The target is an HPt domain-containing protein from Desulfonatronospira.

Target sequence: MDKSQAYLENLDKIFSGDKALILKACQSFIKHSKTYMEIIHEAHRHKNGPELKRIAHSFKASFVMFGDADAQNAACDLEKIGADDKWDNCATKIKNFNDQLQNSIYHIQKILDSKFESI

Starting nanobody, numbered sequentially along the chain: QVQLVESGGGVVQAGGSLRLSCAASGSVDDILIMAWYRQAPGNVRRLVAAIFAEDDDTNYEDSVRGRFTISRDNAENTVSLQMNSLKPEDTAIYYCNVVYLDWAKLRIRRSWGQGTQVTVSS

Predicted starting complex, target first:
């Protein structure tokens, strides 16, 4: 199953097939992803654990909604860094998170571009 | 699990206003979306309005846009629907709905209220 189709199936289940609400959720995710990534970098730079935890938690909720376990785990790693205030591997975890995020953005954009026709 | 208590329904003349309220309680860890649905006699339940907890962004059914306003109070986990310029076709049972993350099971869940009747007289 194509990953965009799997995302759409999970969103459809959550929103009971309401296409307008699914589109709004997808648009919101795209809109906020860049800003939230900037906040993650700032939290890393300033060792702001509570802020890293907050933003990572928000992304984790999105990835649970999409049904993306790898992206969920990447967000969970950042959330744990923020909660534990242990920054040793933070740069590596942020890189992995960003890789997962860019993959998710690609698939969400594909859903938006198709207007649900092919998926 | 999340329990929902709706209030504010009733009978009103066309052109009038009503305000619905819904309070979420119980194991409320992370509410993601709060919404109102309605079901008119002989019809399926349909989305009226939704509000996203992350940024208070909203979505409205076309027939209510400009007349209805959804809002929430995150401190009390309460969502409200201000309904102005009511029409007989707005007559329905209105249901509160929340979408939330259940951390114990790491799953997205939905909860529904019992419904509150809104009747708009000609």
């Amino acid at each position: 199953m194509d990953k965009s189709q799997a995302y759409l199936e999970n969103l459809d289940k959550i929103f009971s097939g309401d296409k307008a609400l699914i589109l709004k959720a997808c648009q919101s995710f795209i809109k906020h992803s860049k800003t939230y990534m900037e906040i993650i970098h700032e939290a890393h730079r300033h060792k702001n654990g509570p802020e890293l935890k907050r933003i990572a938690h928000s992304f984790k909720a999105s990835f649970v909604m999409f049904g993306d376990a790898d992206a969920q785990n990447a967000a969970c790693d950042l959330e744990k860094i923020g909660a534990d205030d242990k920054w040793d591997n933070c740069a590596t975890k942020i890189k992995n998170f960003n890789d997962q995020l860019q993959n998710s953005i690609y698939h969400i954009q594909k859903i938006l571009d198709s207007k649900f026709e092919s998926i | 699990q999340v329990q929902l208590v709706e209030s504010g329904g009733g009978v009103v003349q066309a052109g009038g206003s009503l305000r619905l309220s819904c309070a979420a309680s119980g194991s409320v860890d992370d509410i993601l979306i709060m919404a109102w649905y309605r079901q008119a006699p002989g019809n399926v339940r349909r989305l009226v309005a939704a509000i996203f907890a992350e940024d208070d962004d909203t979505n409205y059914e076309d027939s209510v846009r400009g007349r209805f306003t959804i809002s929430r109070d995150n401190a009390e986990n309460t969502v409200s629907l201000q309904m102005n310029s009511l029409k007989p076709e707005d007559t329905a049972i209105y249901y509160c709905n929340v979408v939330y993350l259940d951390w114990a099971k790491l799953r997205i869940r939905r909860s529904w209220g019992q419904g509150t009747q809104v009747t708009v007289s000609s």

All structures here are computed, so every effect on binding is a prediction and not a measurement.

Round 1 tries Phe52Asn in the nanobody's CDR2, and the result is a predicted loss. In the starting design, which is the incumbent, the phenyl ring lies against the target's Leu21, Lys24 and Ala25. With asparagine, no reliable bound arrangement emerges. A small polar amide is probably a poor cover for a patch made of leucine, alanine and the hydrocarbon stem of a lysine.

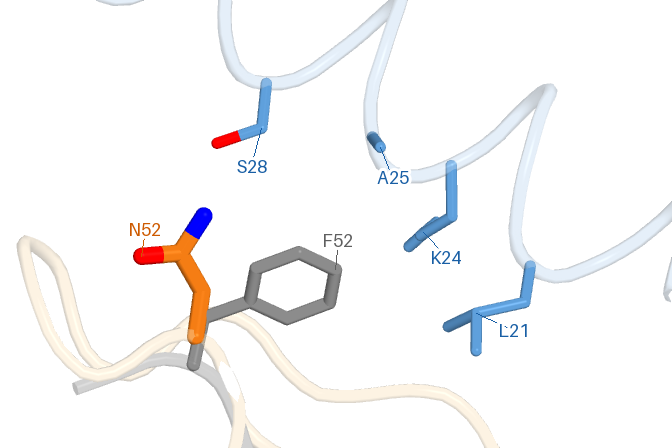
Phe52Asn beside target Leu21, Lys24, Ala25 and Ser28, with the old side chain gray, the new one orange and target residues blue. Dashes in these pictures mark polar contacts in a single prediction; the description keeps to bonds found in a majority of the models.

In round 2, Ala50Gly, also in CDR2, is predicted to diminish binding. The alanine methyl rests on target Leu21, and the glycine variant has no convincing placement on the target. Removing the methyl may leave a gap, and glycine may also loosen the strand that carries it.

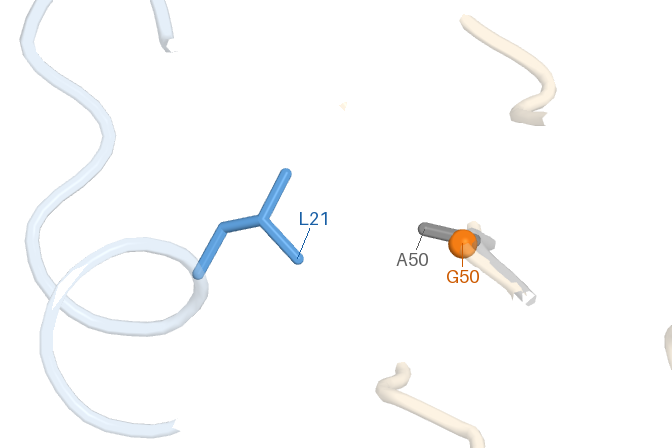
Ala50Gly with target Leu21.

Round 3 makes Glu54Ser in CDR2, for a predicted loss. The glutamate hydrogen-bonds to target Tyr36 and Ser58 and also leans against the tyrosine ring. The serine variant's complex is too uncertain to read. Serine can form hydrogen bonds too, but it is uncharged and probably too short to reach these partners.

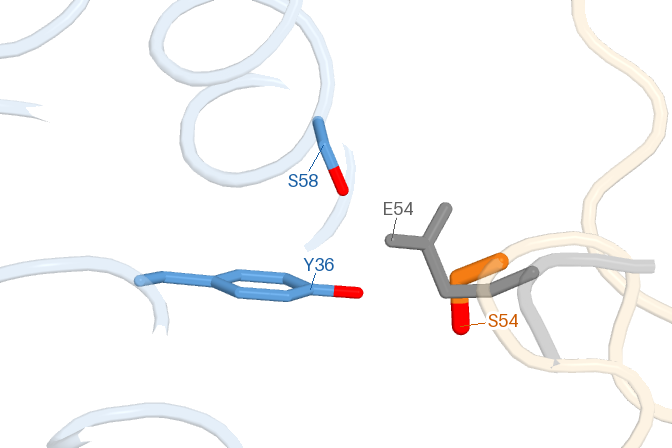
Glu54Ser with target Tyr36 and Ser58.

With Ile33Asp in round 4, the nanobody is predicted to bind more weakly. This CDR1 isoleucine sits against target Phe15, and the aspartate variant yields no trustworthy binding geometry. The likely cost is that of burying a charge against a phenyl ring where a hydrophobic side chain used to fit.

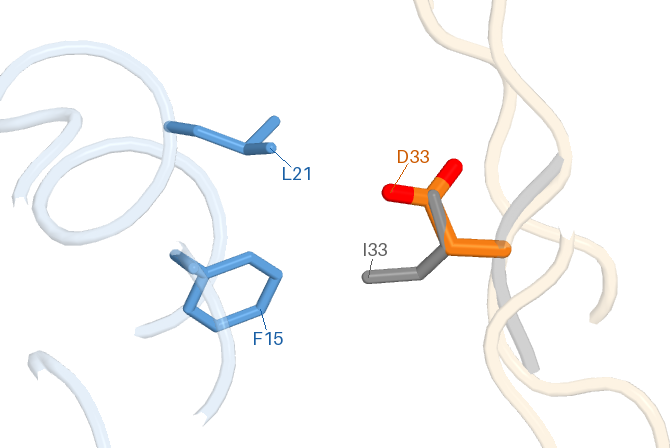
Ile33Asp, with the variant laid onto the earlier design's pose, beside target Phe15 and Leu21.

Round 5 brings Asn59Ser in CDR2, and predicted binding stays about the same. The asparagine only grazes target Ala20 and Leu21, and the serine only grazes Lys24, while the nanobody's Asp57 picks up packing against that lysine. This looks like a rim position where either small polar residue will do. The starting design remains the incumbent.

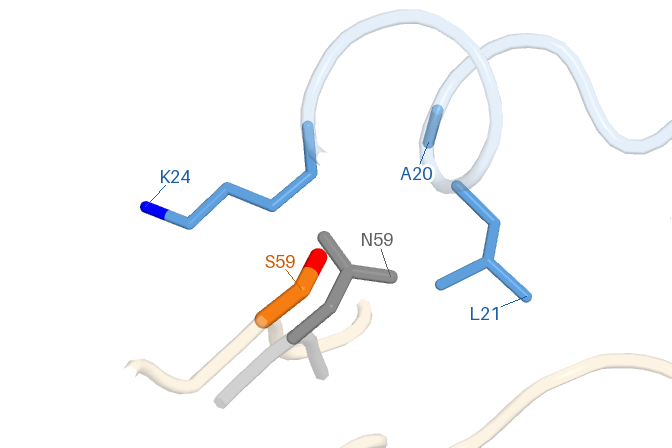
Asn59Ser with target Ala20, Leu21 and Lys24.

Round 6 tests Glu54Thr, which is predicted to diminish binding. As with serine, there is no dependable model of the complex. Threonine's extra methyl supplies neither the length nor the carboxylate that glutamate presumably needs to engage target Tyr36 and Ser58.

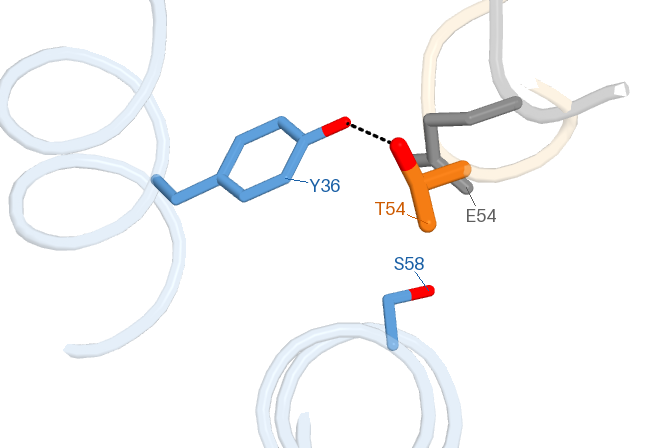
Glu54Thr with target Tyr36 and Ser58.

In round 7, Leu106Asn in CDR3 gives a predicted gain. The leucine lies against target Val64, whereas the asparagine hydrogen-bonds to target Gln72. Two amides can pair well because each offers a donor and an acceptor. The nanobody's Leu101 and Ile108 also cover Val64 in the starting design, which may make the leucine's contact easy to spare. This variant becomes the incumbent.

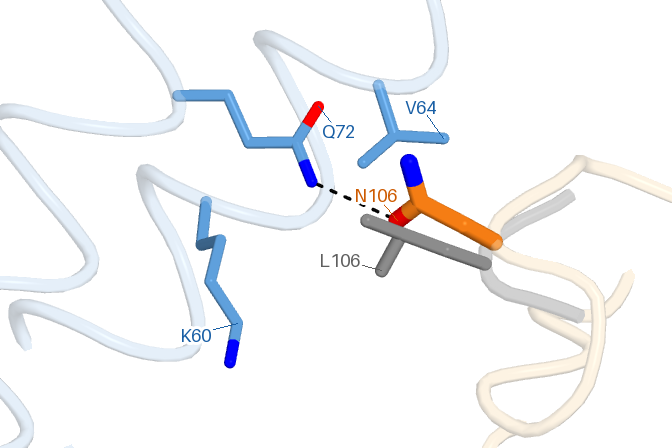
Leu106Asn with target Lys60, Val64 and Gln72.

Round 8 makes Asp30Gly in CDR1, with no real change in predicted binding. The aspartate hydrogen-bonds to target His57 in the starting model, but in the incumbent it merely brushes that residue, and glycine makes no lasting contact at all. A contact that fades between related models may contribute little. The incumbent keeps Asp30.

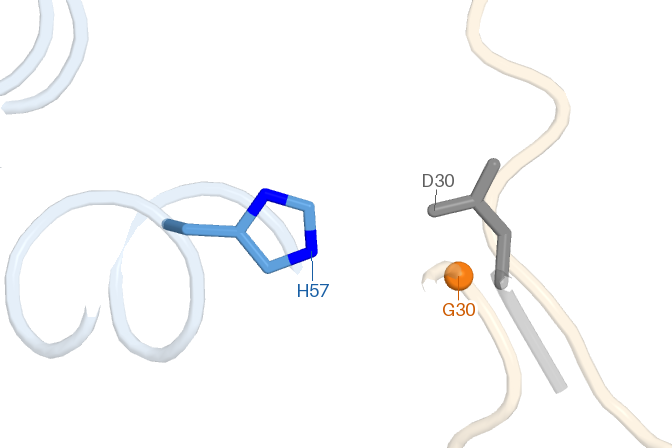
Asp30Gly with target His57.

Phe52Leu, in round 9, is predicted to bind about as well as the incumbent. Leucine keeps the contact with target Lys24 but gives up the ring's contacts with Leu21 and Ala25. Set beside the asparagine result, this suggests that nonpolar character matters more here than aromaticity, since the two replacements are similar in size. Phe52 stays.

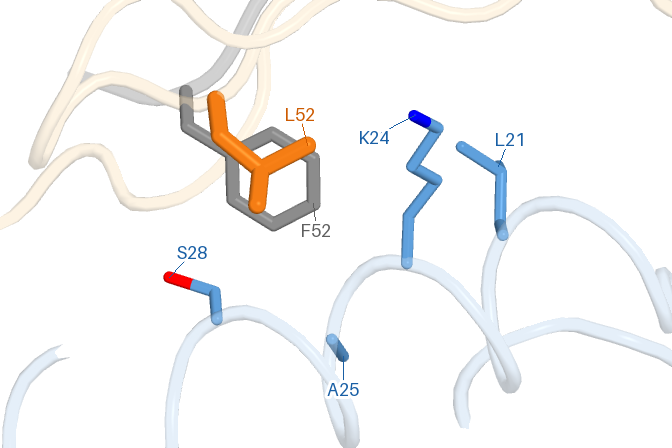
Phe52Leu with target Leu21, Lys24, Ala25 and Ser28.

Round 10 tries Val99Ile in CDR3, and the variant is predicted to bind more tightly. Both side chains rest against target Phe15, so a new partner does not explain the difference. Isoleucine keeps valine's beta branching and adds one carbon, which plausibly fills the space beside the ring more snugly. Ile99 joins Asn106 in the incumbent.

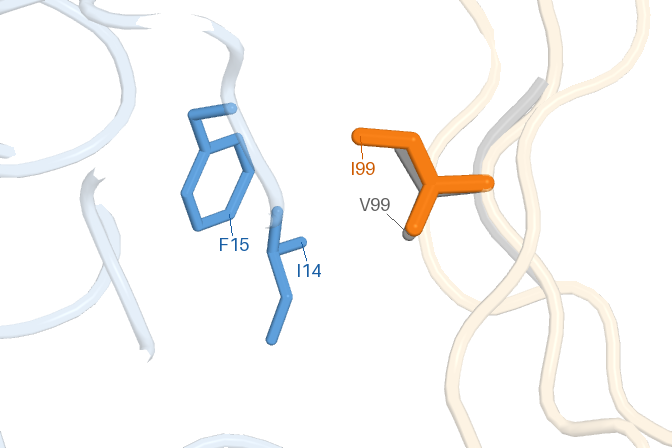
Val99Ile with target Ile14 and Phe15.

In round 11, Arg107Glu in CDR3 is predicted to be roughly neutral. The arginine only skims target Val64, and the glutamate has no persistent contact with the target. That a full charge reversal matters so little suggests a side chain facing mostly into solvent. The substitution is not carried forward.

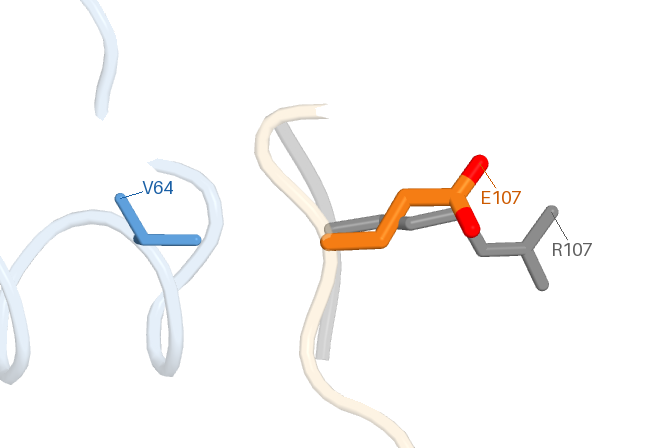
Arg107Glu with target Val64.

Round 12 introduces Leu101Tyr in CDR3, which is predicted to boost binding. The leucine touches target Ala61 and Val64. Tyrosine keeps both and extends to His57 and Lys60, its broad ring apparently suiting a helix face that mixes small nonpolar residues with larger polar ones.

Elsewhere, the nanobody's Trp103 loses its contact with Lys60, and its Asp55 gains a salt bridge to target Lys31, so the benefit may not all be local. The incumbent now includes Tyr101.

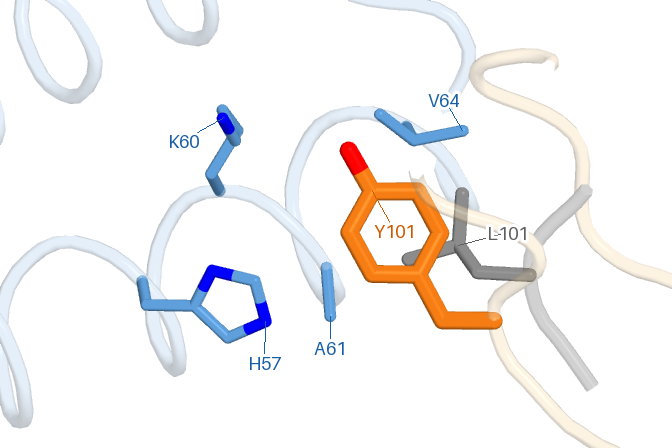
Leu101Tyr with target His57, Lys60, Ala61 and Val64.

Round 13 makes Glu54Asp, and the outcome is a predicted loss. In the current incumbent, the glutamate both hydrogen-bonds to target Tyr36 and lies against it. Aspartate has the same charge but is one methylene shorter, and it comes only into glancing contact with Ser28, His32 and Tyr36. The nanobody also loses Asp57's packing against target Lys24 and Asn106's hydrogen bond to target Gln72. In this background, charge without reach seems insufficient.

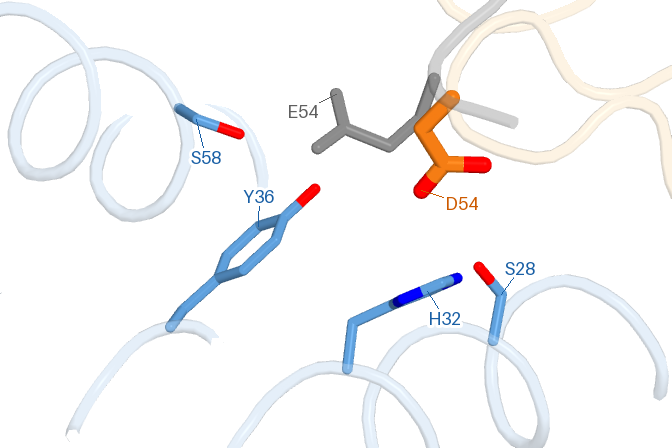
Glu54Asp with target Ser28, His32, Tyr36 and Ser58.

The round 14 variant, Glu54Ala, is predicted to bind more weakly. Alanine cannot make the hydrogen bond to target Tyr36 and sits only at the fringe of that residue and His32. The nanobody's Asp57 again loses its packing against target Lys24. This fits the idea that a short side chain leaves Tyr36 poorly engaged.

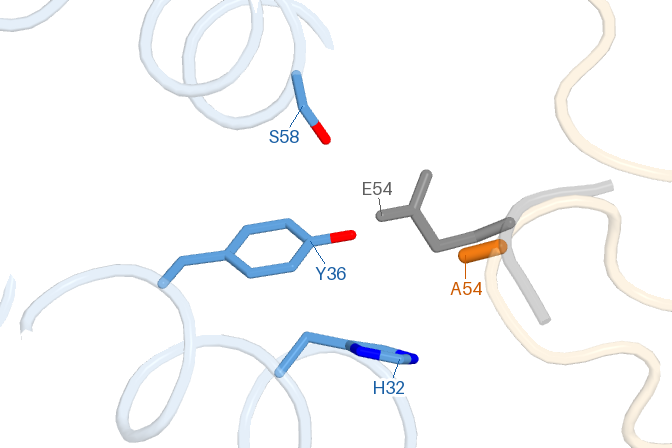
Glu54Ala with target His32, Tyr36 and Ser58.

Round 15 tests Trp103Ser in CDR3 and produces a predicted gain. The tryptophan lies against target His57, which the serine scarcely reaches. Meanwhile the nanobody's Asp30 settles against His57, and the backbone of its Thr58 gains a hydrogen bond to target Lys24, although Asp57 loses its packing there.

One reading is that Tyr101 already covers this part of the target, and removing the bulky indole lets the loops seat better. Serine is not tried alongside Leu101, so the gain may depend on the tyrosine. Ser103 enters the incumbent.

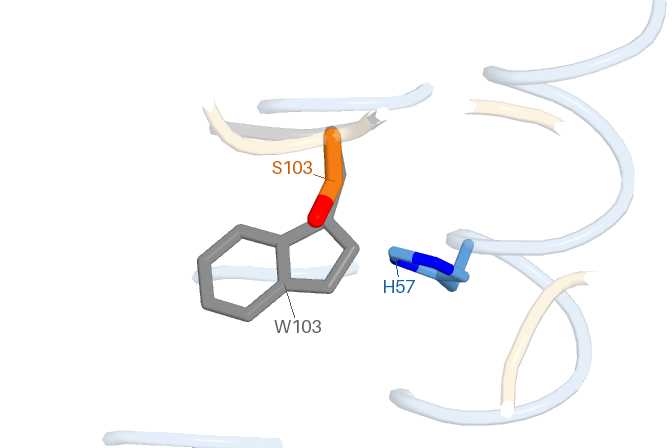
Trp103Ser with target His57.

In round 16, Arg107Pro causes a large predicted loss. Proline actually presses against target Val64, which the arginine only skims. Other contacts appear too: the nanobody's Leu32 meets target Ala61, Glu54 hydrogen-bonds to target Ser58, and Asp57 regains its packing on target Lys24. Against that, Asp30 loses its packing on target His57 and Asn106 loses its hydrogen bond to target Gln72.

The contacts alone hardly explain so large a drop. Since glutamate is tolerated here, the loss of positive charge is an unlikely cause. More probably, proline's constrained backbone and missing amide hydrogen distort CDR3 between Asn106 and Ile108.

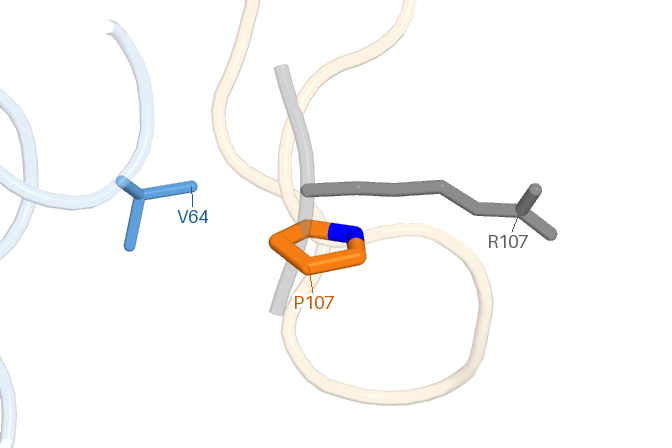
Arg107Pro with target Val64.

Round 17 tries Phe52Tyr, which is predicted to diminish binding. The phenylalanine covers target Leu21, Lys24 and Ala25, while the tyrosine lies against Ser28 instead. The added hydroxyl may be hard to accommodate, pushing the ring off its patch. With leucine tolerated and asparagine disfavored, the position appears to prefer a purely nonpolar side chain.

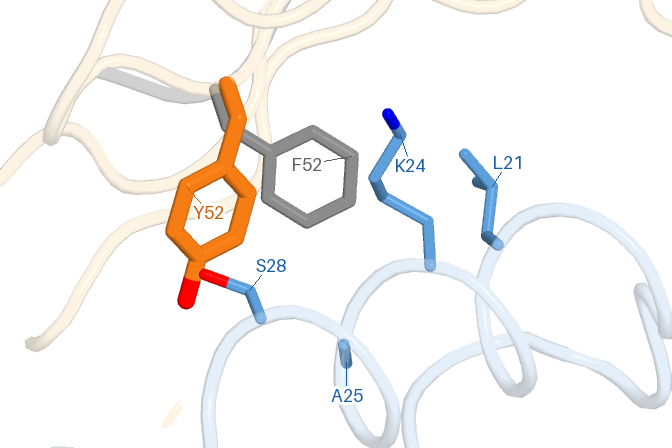
Phe52Tyr with target Leu21, Lys24, Ala25 and Ser28.

Round 18 makes Glu54Asp again, now with Ser103 present, and predicted binding is essentially unchanged. The glutamate lies against target His32 and Tyr36 and hydrogen-bonds to the tyrosine. Aspartate once more only grazes Ser28, His32 and Tyr36, and the hydrogen bond from the nanobody's Thr58 backbone to target Lys24 disappears.

The contacts do not clearly explain why this costs less than in round 13, although this time the Asn106 bond to target Gln72 is not lost. The penalty for shortening the acid seems to depend on the rest of the design. The incumbent keeps Glu54.

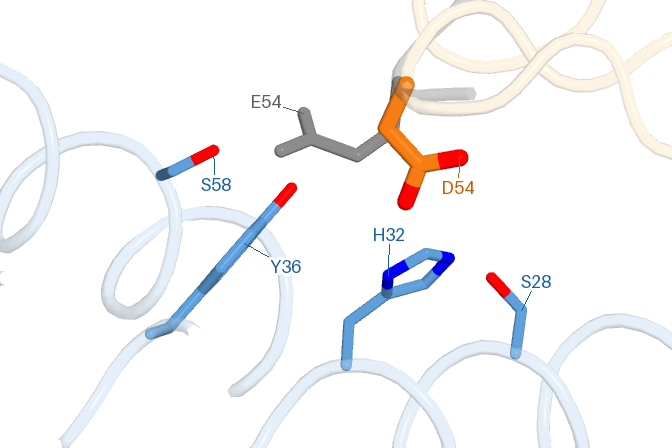
Glu54Asp in the Ser103 background, with target Ser28, His32, Tyr36 and Ser58.

The best design overall is the incumbent from round 15, carrying Val99Ile + Leu101Tyr + Trp103Ser + Leu106Asn, all in CDR3. It is predicted to bind far more tightly than the starting nanobody, and its interface is modeled with confidence.

Final sequence: QVQLVESGGGVVQAGGSLRLSCAASGSVDDILIMAWYRQAPGNVRRLVAAIFAEDDDTNYEDSVRGRFTISRDNAENTVSLQMNSLKPEDTAIYYCNVIYYDSAKNRIRRSWGQGTQVTVSS

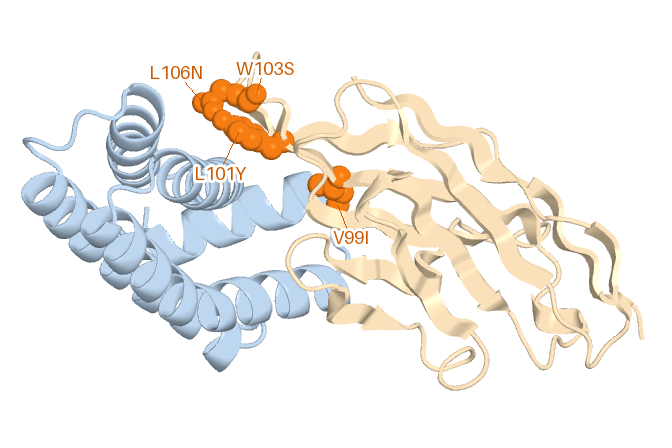
The whole final complex, with the target pale blue, the nanobody pale orange and the side chains that differ from the start as orange spheres.

For this target, the predictions favor nonpolar cover over Phe15 and Leu21. On the nanobody, that means Ile33 and Ile99 against the phenylalanine, Ala50 retained near the leucine, and phenylalanine or leucine at position 52. In CDR3, they favor tyrosine at 101 spanning target His57, Lys60, Ala61 and Val64, a small serine at 103 alongside it, and asparagine at 106 to pair with target Gln72. At position 54, glutamate is the most dependable choice for reaching target Tyr36, with aspartate matching it in only one background.

The final model also places the nanobody's Leu47 against target Leu21 and its Ile108 against target Ile14, Val64 and Met65. Its Asp55 and Asp57 form salt bridges to target Lys31 and Lys24, and its Arg110 hydrogen-bonds to target Ser16. None of these is substituted, so their importance is inferred from structure alone.

The predictions disfavor aspartate at nanobody position 33, glycine at 50, asparagine or tyrosine at 52, short uncharged side chains at 54 and, especially, proline at 107. Positions 30 and 59 look more forgiving, as does the charge at 107, provided the loop can keep its shape.